Mutating a nanobody against a DUF7768 domain-containing protein

The target, a DUF7768 domain-containing protein from a Gammaproteobacteria bacterium, has this sequence: MRVFISGPYGDHNPKEVIAENVRKADKVARDLMAAGHLVYCPHTMSHGWEDDSRLTRERYLELDFSFLRFWAEGICRIPGESVGADAEMREATRLGLKWVDMPDVGQTNTQGPGDSIAGGIGG

The starting nanobody is: QVQLVESGGGLVQAGGSLRLSCAASRRISNYMSIAWFRQAPGKEREFVAKIRGYDGKTTYGDSVKGRFTISRDKGKNTVYLQMDSLKPEDTAVYYCAAGFSQSYDTAEEEFDYWGQGTQVTVSS

Here is the predicted structure of the unmutated complex.
């Protein structure tokens, strides 16, 4: 299923909070990809664009809503207070998108290698 | 869109009990909080109870704490308000409300969808 990842961003938060929000969203995105979904993750799409003062909050919202409106079949909401994520949930609900539960992240590290296999590909 | 329909209202003697139901038009997700508000004639609408979607945490208004219990069924389409030890001052129209906000705020602005209400009348 094509899944939009929605969750807390970092517009007015310290850089450490922004990085943690991006890390959480990145893990959710990768877990859903591994489960056979296709994902759009705003957090990782525009991560690092904050230094470009030509890009307004409205432009980021326009980008995200284009994926939500014209690409997504479902939405996965990462917990946490976020006006932007709430707005995305309202729009997804208006569009009739499926609500996709957060993936189970309770994996205990018993003996497996890390899940960084994607980093082994040049390029 | 989400449509909410309240039921279970009626006339009850003081000291009695009622259970209100709020049925949603689609399965309520783990991300949607559900609340009950009430409005007595000539008064402002007041917060009664909330169950937060993702963690199930409950919050109660001071005037109903210890007497009312909010819960949801395992199908997650229906939320209940169990009202025990009812008093005449509990007489009001009770509204079910739902929203995606994950704050602890209980203000009406935190809820996106509202039912039409059900009348509860507690006689002495």
């Amino acid at each position: 299923m094509r899944v939009f990842i929605s969750g807390p961003y970092g517009d007015h938060n310290p850089k450490e909070v922004i990085a943690e929000n991006v890390r959480k969203a990145d893990k959710v995105a990768r877990d859903l990809m591994a489960a056979g979904h296709l994902v759009y993750c705003p957090h990782t799409m525009s991560h690092g664009w904050e230094d470009d003062s030509r890009l307004t909050r409205e432009r980021y919202l326009e980008l995200d809503f284009s994926f939500l409106r014209f690409w997504a079949e479902g939405i996965c909401r990462i917990p946490g207070e976020s006006v932007g994520a709430d707005a995305e949930m309202r729009e997804a609900t208006r569009l009739g998108l499926k609500w996709v539960d957060m993936p189970d992240v309770g994996q205990t590290n018993t003996q497996g290698p890390g899940d960084s296999i994607a980093g082994g590909i040049g390029g | 869109q989400v449509q909410l329909v309240e039921s279970g209202g009626g006339l009850v003697q003081a000291g009695g009990s009622l259970r209100l139901s709020c049925a949603a038009s689609r399965r309520i997700s783990n991300y949607m909080s559900i609340a009950w508000f009430r409005q007595a004639p000539g008064k402002e609408r007041e917060f009664v109870a909330k169950i937060r979607g993702y963690d199930g945490k409950t919050t109660y208004g001071d005037s109903v704490k210890g007497r009312f219990t909010i819960s949801r069924d395992k199908g997650k389409n229906t939320v209940y308000l169990q009202m025990d030890s009812l008093k005449p001052e509990d007489t009001a129209v009770y509204y079910c409300a739902a929203g995606f906000s994950q704050s602890y705020d209980t203000a009406e602005e935190e809820f996106d969808y509202w039912g039409q209400g059900t009348q509860v009348t507690v006689s002495s």

The target's site includes a helical face bearing Asp86, Met89, Arg90 and Thr93, a strand bearing Arg77, and loops around Glu81 and Trp99. Numbering is sequential along each chain, with no antibody scheme, and mutations are always in the binder. Every structure and outcome here is a model's prediction, not a laboratory measurement. Each design is built on the current lead, initially the starting nanobody, and compared with it.

What happens with I28A in CDR1 plus S103K and Y104D in CDR3? They are predicted to stabilize the complex, and this design becomes the current lead. Lys103 packs on the target's Glu81, which serine only grazed, so a long, positive side chain may suit this acidic neighbor. Ala28 and Asp104 just brush the target's Trp99 and Glu81 respectively, as their predecessors did. No mutation can take the credit alone.

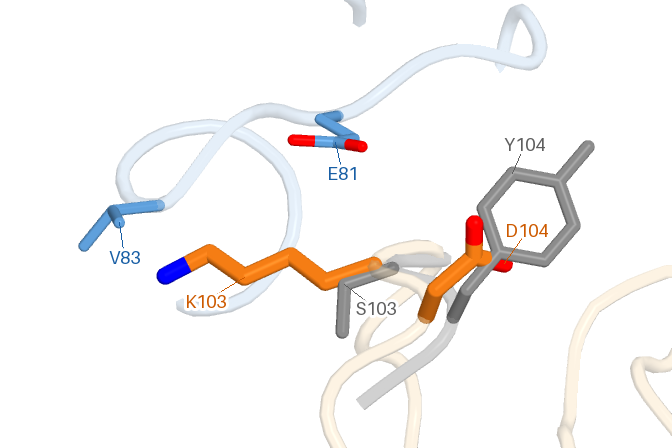
S103K and Y104D near the target's Glu81 and Val83, with old side chains gray, new ones orange and target residues blue. In every panel, a dashed line is a polar contact in that particular model; only those that persist from model to model count as bonds in the text.

How do R26T in CDR1 and F100P in CDR3 fare? The predicted loss is large, and both are dropped. Arg26 hydrogen-bonds to the target's Leu97 backbone and lies against Trp99, while Phe100 covers the target's Asp86, Met89, Arg90, Thr93 and Trp99. The variant has no reliable placement, plausibly because threonine lacks the reach and proline the broad aromatic face.

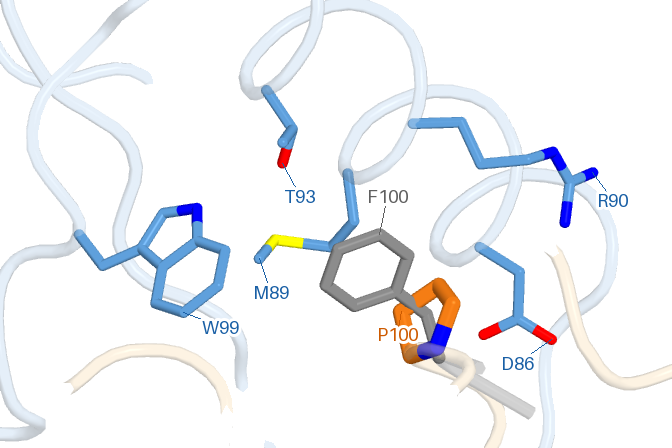
F100P laid onto the earlier pose, beside the target's Asp86, Met89, Arg90, Thr93 and Trp99.

What does S101N do alone in CDR3? It is predicted to weaken binding and is not kept. Serine and asparagine both only skim the target's Asp86, although the binder shifts. The larger amide may fit less well, but the contacts show no clear cause.

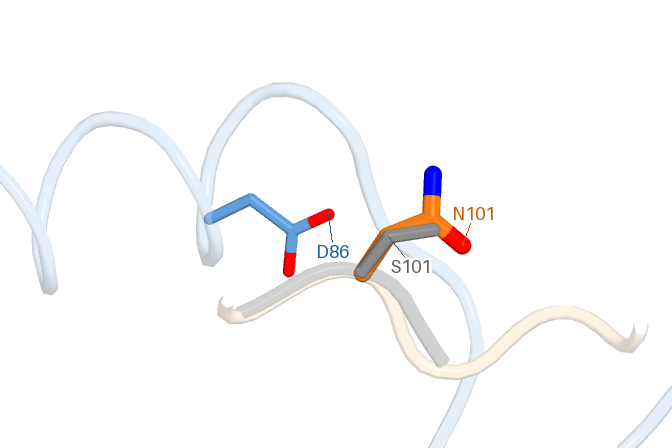
S101N by the target's Asp86, with the old binder laid onto the new pose.

Suppose S101N comes with R26S in CDR1 and K103F in CDR3: what then? By the model, this design is much less likely to bind, so the current lead stays. Ser26 loses arginine's hold on the target's Leu97 and Trp99, and Asn101 still skims Asp86. Phe103 spreads across the target's Glu81, Ser82 and Val83, but the pose moves, bringing the binder's Asp104 near the like-charged Glu81. The binder's Met32, Phe100 and Gln102 also lose some packing.

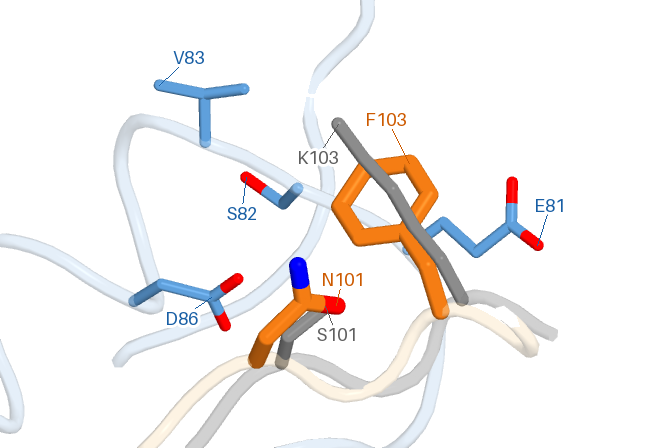
K103F and S101N with the target's Glu81, Ser82, Val83 and Asp86.

What about R26K in CDR1 with F100I and D112E in CDR3? The predicted effect is negative, and all are discarded. Lys26 keeps the charge but no steady contact, suggesting that arginine's flat, hydrogen-bonding tip matters. Ile100 retains only the target's Met89 and Arg90, and Glu112 preserves aspartate's salt bridge to Arg90 without its packing. The shifted pose adds a salt bridge from the binder's Arg52 to the target's Glu81, evidently too little compensation.

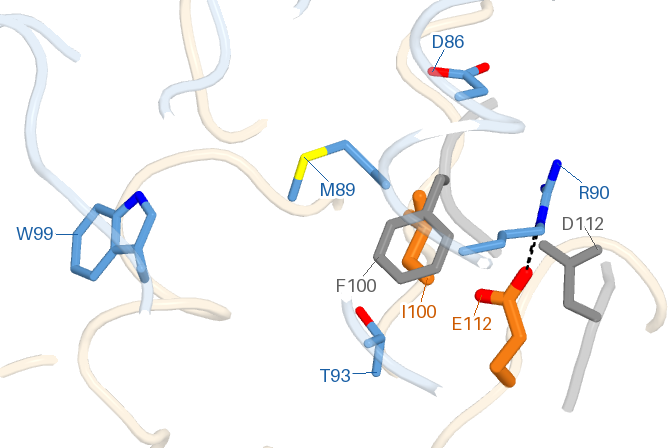
F100I and D112E against the target's Asp86, Met89, Arg90, Thr93 and Trp99.

How does the complex respond to S29V in CDR1 and K57S in CDR2? There is a predicted gain, making this the current lead. Neither position touches the target steadily, before or after. The pose shifts, however, and the binder's Tyr31 gains hydrogen bonds to the backbone of the target's Trp99 and Asp101. Any benefit is probably indirect, perhaps through loop shape.

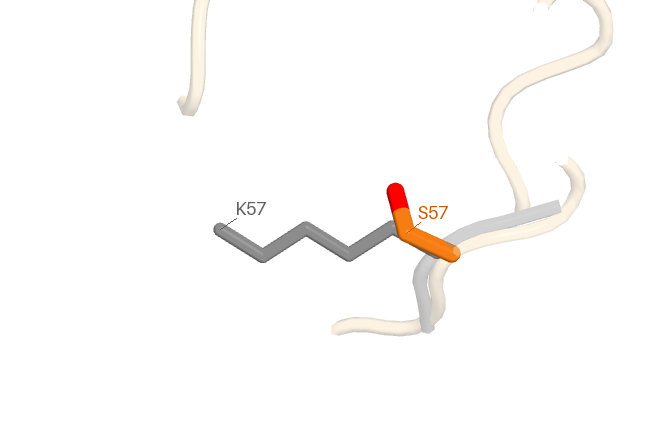
K57S, with the old binder laid onto the new pose and no target residue close enough to draw.

Does A107S in CDR3 change anything? Predicted binding stays about the same, and Ala107 is retained. Neither residue has a lasting contact with the target, so the added hydroxyl apparently finds no partner there.

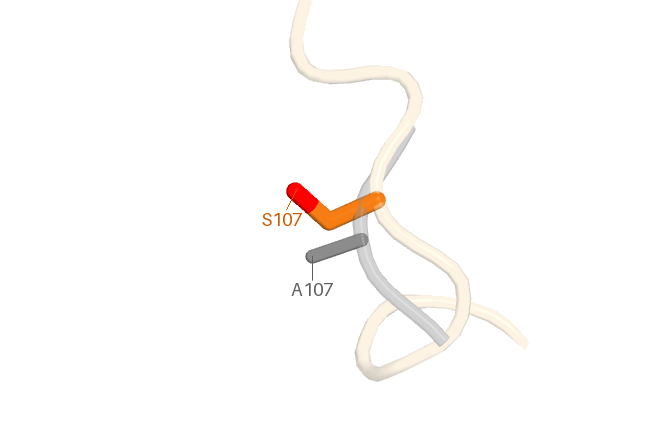
A107S, with no target residue close enough to draw.

What follows from V29F in CDR1 with Q102Y and K103L in CDR3? They are predicted to destabilize the complex greatly and are left behind. Gln102 packs on the target's Pro79 and Gly80 and hydrogen-bonds to the Gly80 backbone; tyrosine packs on Arg77, Gly80 and Glu81 without that bond. Leu103 still meets the target's Glu81 but lacks a charge, and Phe29, like valine, makes no steady contact. As the binder moves, its Tyr31 loses the bond to the target's Trp99 backbone. Bulk seems a poor trade for polar interactions here.

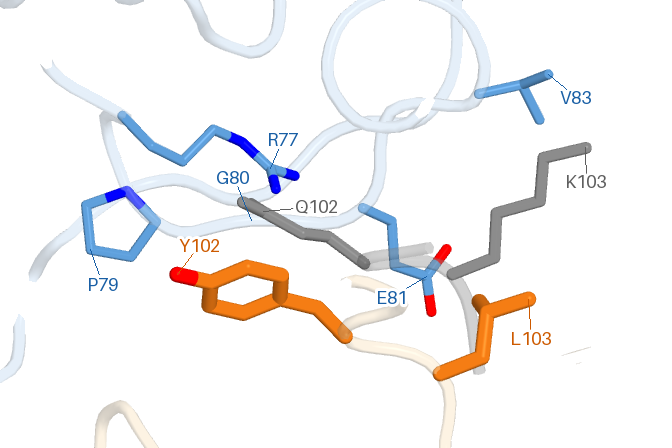
Q102Y and K103L near the target's Arg77, Pro79, Gly80, Glu81 and Val83.

Take Y31T, Y54G and F100I, one in each CDR: what is the result? A large predicted loss leaves the current lead in place. These mutations remove the rings that pack on the target's Trp99, Pro79 and helical face, respectively, along with Tyr31's hydrogen bonds. The model finds no dependable arrangement, and the blame cannot be divided.

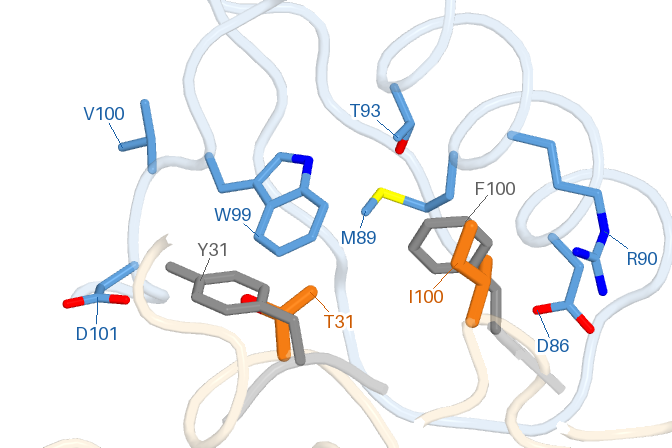
F100I and Y31T with the target's Asp86, Met89, Arg90, Thr93, Trp99, Val100 and Asp101.

Where does G56S in CDR2 leave things? The predicted effect is roughly neutral, so Gly56 stays. Glycine grazes the target's Gly114 and Asp115, whereas serine makes no steady contact. The shifted binder also loses hydrogen bonds from its Gln1 and Tyr31 to the backbone of the target's Thr93 and Asp101, so those bonds appear dispensable.

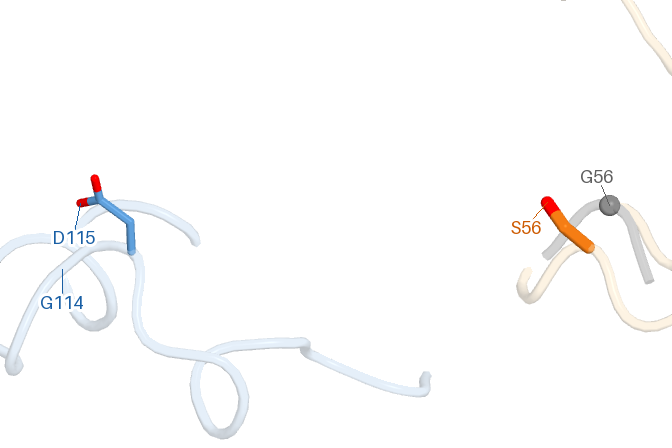
G56S near the target's Gly114 and Asp115.

What comes of Y31G in CDR1 with D55P in CDR2? The pair is predicted to weaken binding severely and is set aside. Tyr31 packs on the target's Trp99 and hydrogen-bonds to Trp99 and Asp101; glycine only brushes Trp99, and the pose moves. Position 55 has no steady contact either way, making the missing tyrosine the likelier cause, though proline could distort CDR2.

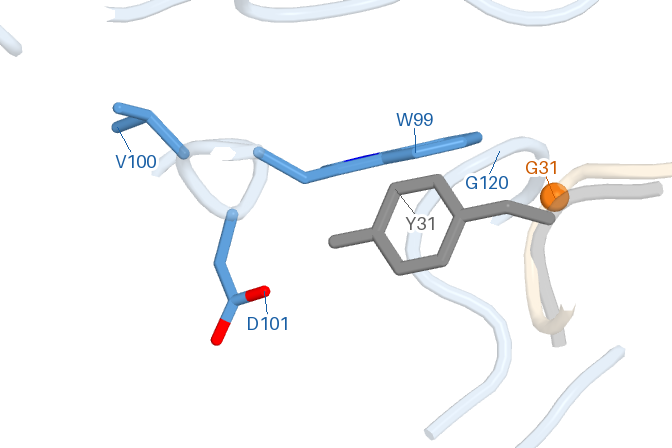
Y31G with the target's Trp99, Val100, Asp101 and Gly120.

How does the CDR3 charge reversal E110K fare? It is predicted to strengthen binding and joins the current lead. Neither side chain holds the target directly. Elsewhere, the binder's Arg52 gains a salt bridge to the target's Glu81, and its Tyr54 packs on Arg77 and bonds to the Gly80 backbone. The binder's Gln1 and Val2 lose contacts, as does Tyr31 with the target's Trp99 backbone. This mutation is isolated, so it earns the credit, perhaps by altering loop shape or complementing the target's acidic patches.

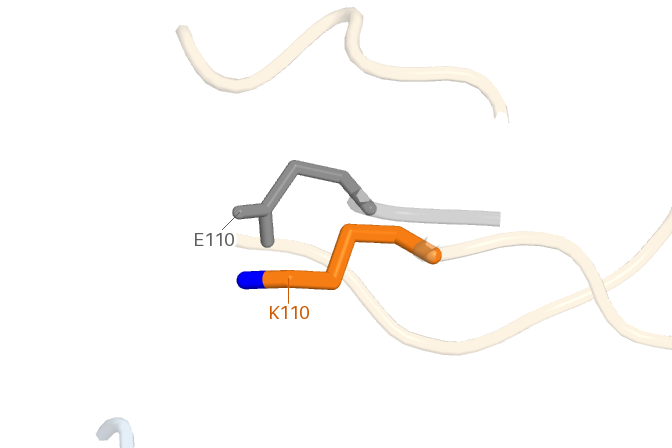
E110K, with no target residue close enough to draw.

What do A28T and S33T in CDR1 do alongside K103S in CDR3? They bring a predicted loss and are not carried forward. Ala28 by now packs on the target's Trp99, which threonine only grazes, and position 33 stays out of contact. Ser103 packs on the target's Glu81 but lacks the hydrogen bond made by Lys103's backbone. The binder's Arg52 and Tyr54 give up their recent gains, which may outweigh contacts regained by its Tyr31, Phe100 and Gln102.

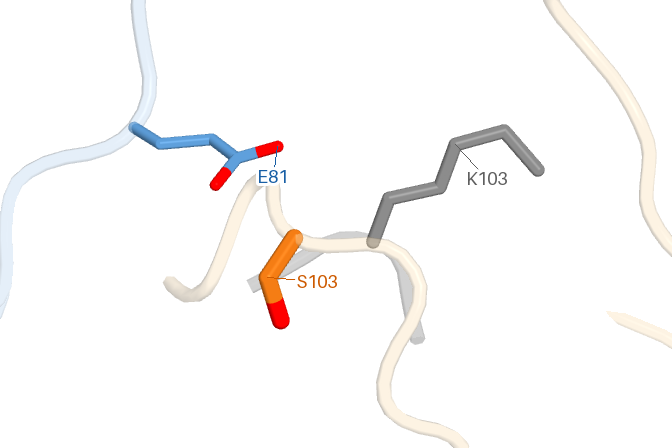
K103S beside the target's Glu81.

What if CDR1 carries both R26T and Y31D? The model finds this design far less likely to bind, and the current lead stands. No trustworthy pose emerges. Both original residues pack on the target's Trp99, with Arg26 also bonding to the Leu97 backbone and Tyr31 to Asp101. The shorter replacements probably cannot do this, and Asp31 could repel the target's Asp101.

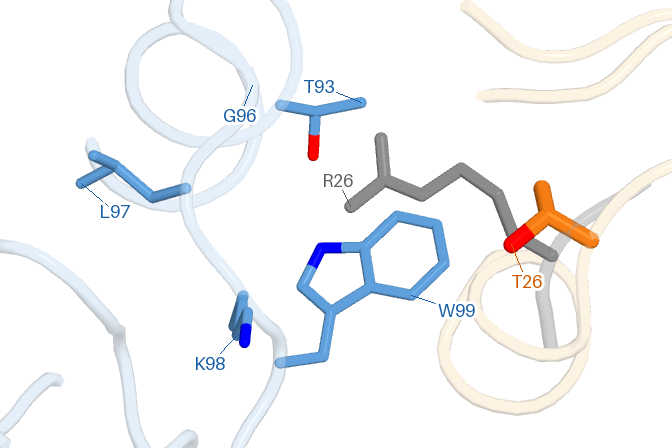
R26T laid onto the earlier pose, near the target's Thr93, Gly96, Leu97, Lys98 and Trp99.

How about R26I and R27H in CDR1 with Y113S in CDR3? The predicted effect is strongly negative, so none is kept. Ile26 still packs on the target's Trp99 but has no side-chain donor for the Leu97 backbone. His27 gives up arginine's salt bridge to the target's Asp101 and merely brushes Trp99, while Ser113 loses tyrosine's packing on Thr93. New hydrogen bonds in the shifted pose apparently cannot make up the difference.

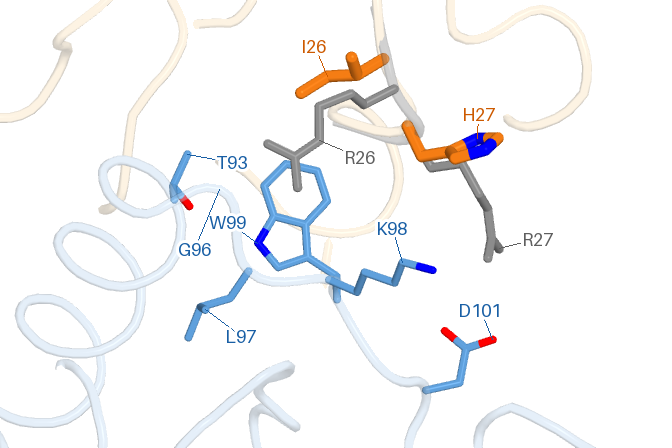
R26I and R27H with the target's Thr93, Gly96, Leu97, Lys98, Trp99 and Asp101.

What is the effect of Y31F in CDR1, R52Q in CDR2 and Y113L in CDR3? They are predicted to destabilize the complex sharply, and are dropped. Phenylalanine keeps the ring but lacks a hydroxyl for the target's Asp101, glutamine cannot form the salt bridge to Glu81, and leucine replaces the ring resting on Thr93. With no convincing pose, their separate costs remain unknown.

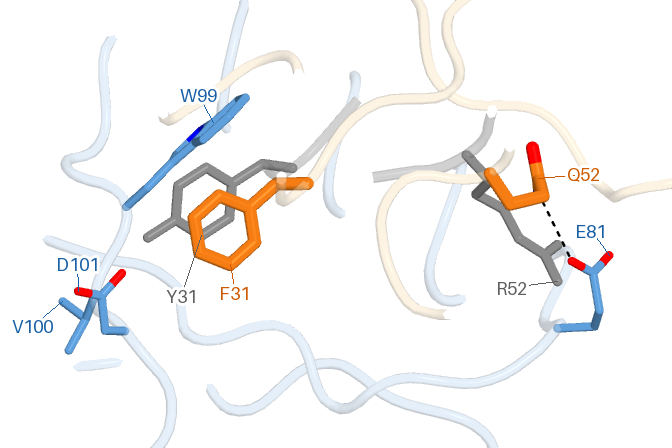
Y31F and R52Q with the target's Glu81, Trp99, Val100 and Asp101.

The best design overall carries I28A, S29V, K57S, S103K, Y104D and E110K. It is predicted to bind far more strongly than the start, with a confidently modelled interface: QVQLVESGGGLVQAGGSLRLSCAASRRAVNYMSIAWFRQAPGKEREFVAKIRGYDGSTTYGDSVKGRFTISRDKGKNTVYLQMDSLKPEDTAVYYCAAGFSQKDDTAEEKFDYWGQGTQVTVSS

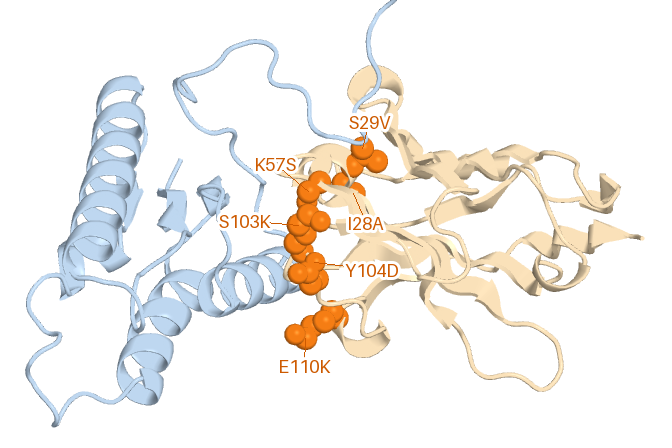
The final complex, with the target pale blue, the binder pale orange and side chains that differ from the start as orange spheres.

The predictions favor a CDR1 that surrounds the target's Trp99, with Arg26 reaching the Leu97 backbone, small Ala28 and Met32 packing close, and Arg27 and Tyr31 engaging Asp101. On the target's helical face they favor aromatic Phe100 and Tyr113, with acidic Asp112 paired to Arg90 and polar Gln102 bonding to Ser82 and Asp86. The target's Glu81 loop suits the binder's positive Arg52 and Lys103, with Tyr54 over Pro79 and Gly80. In the final model, the binder's Ile51, Gly56 and framework Arg72 also hold the target's Gly114 to Ser116 stretch, though their importance is largely untested.

The predictions disfavor asparagine at binder position 101 and every design that replaces Arg26, Tyr31, Phe100 or Lys103, although those residues were only replaced in combinations. Positions without direct contact also deserve attention, since Lys110 and the Val29 and Ser57 pair each bring a predicted gain.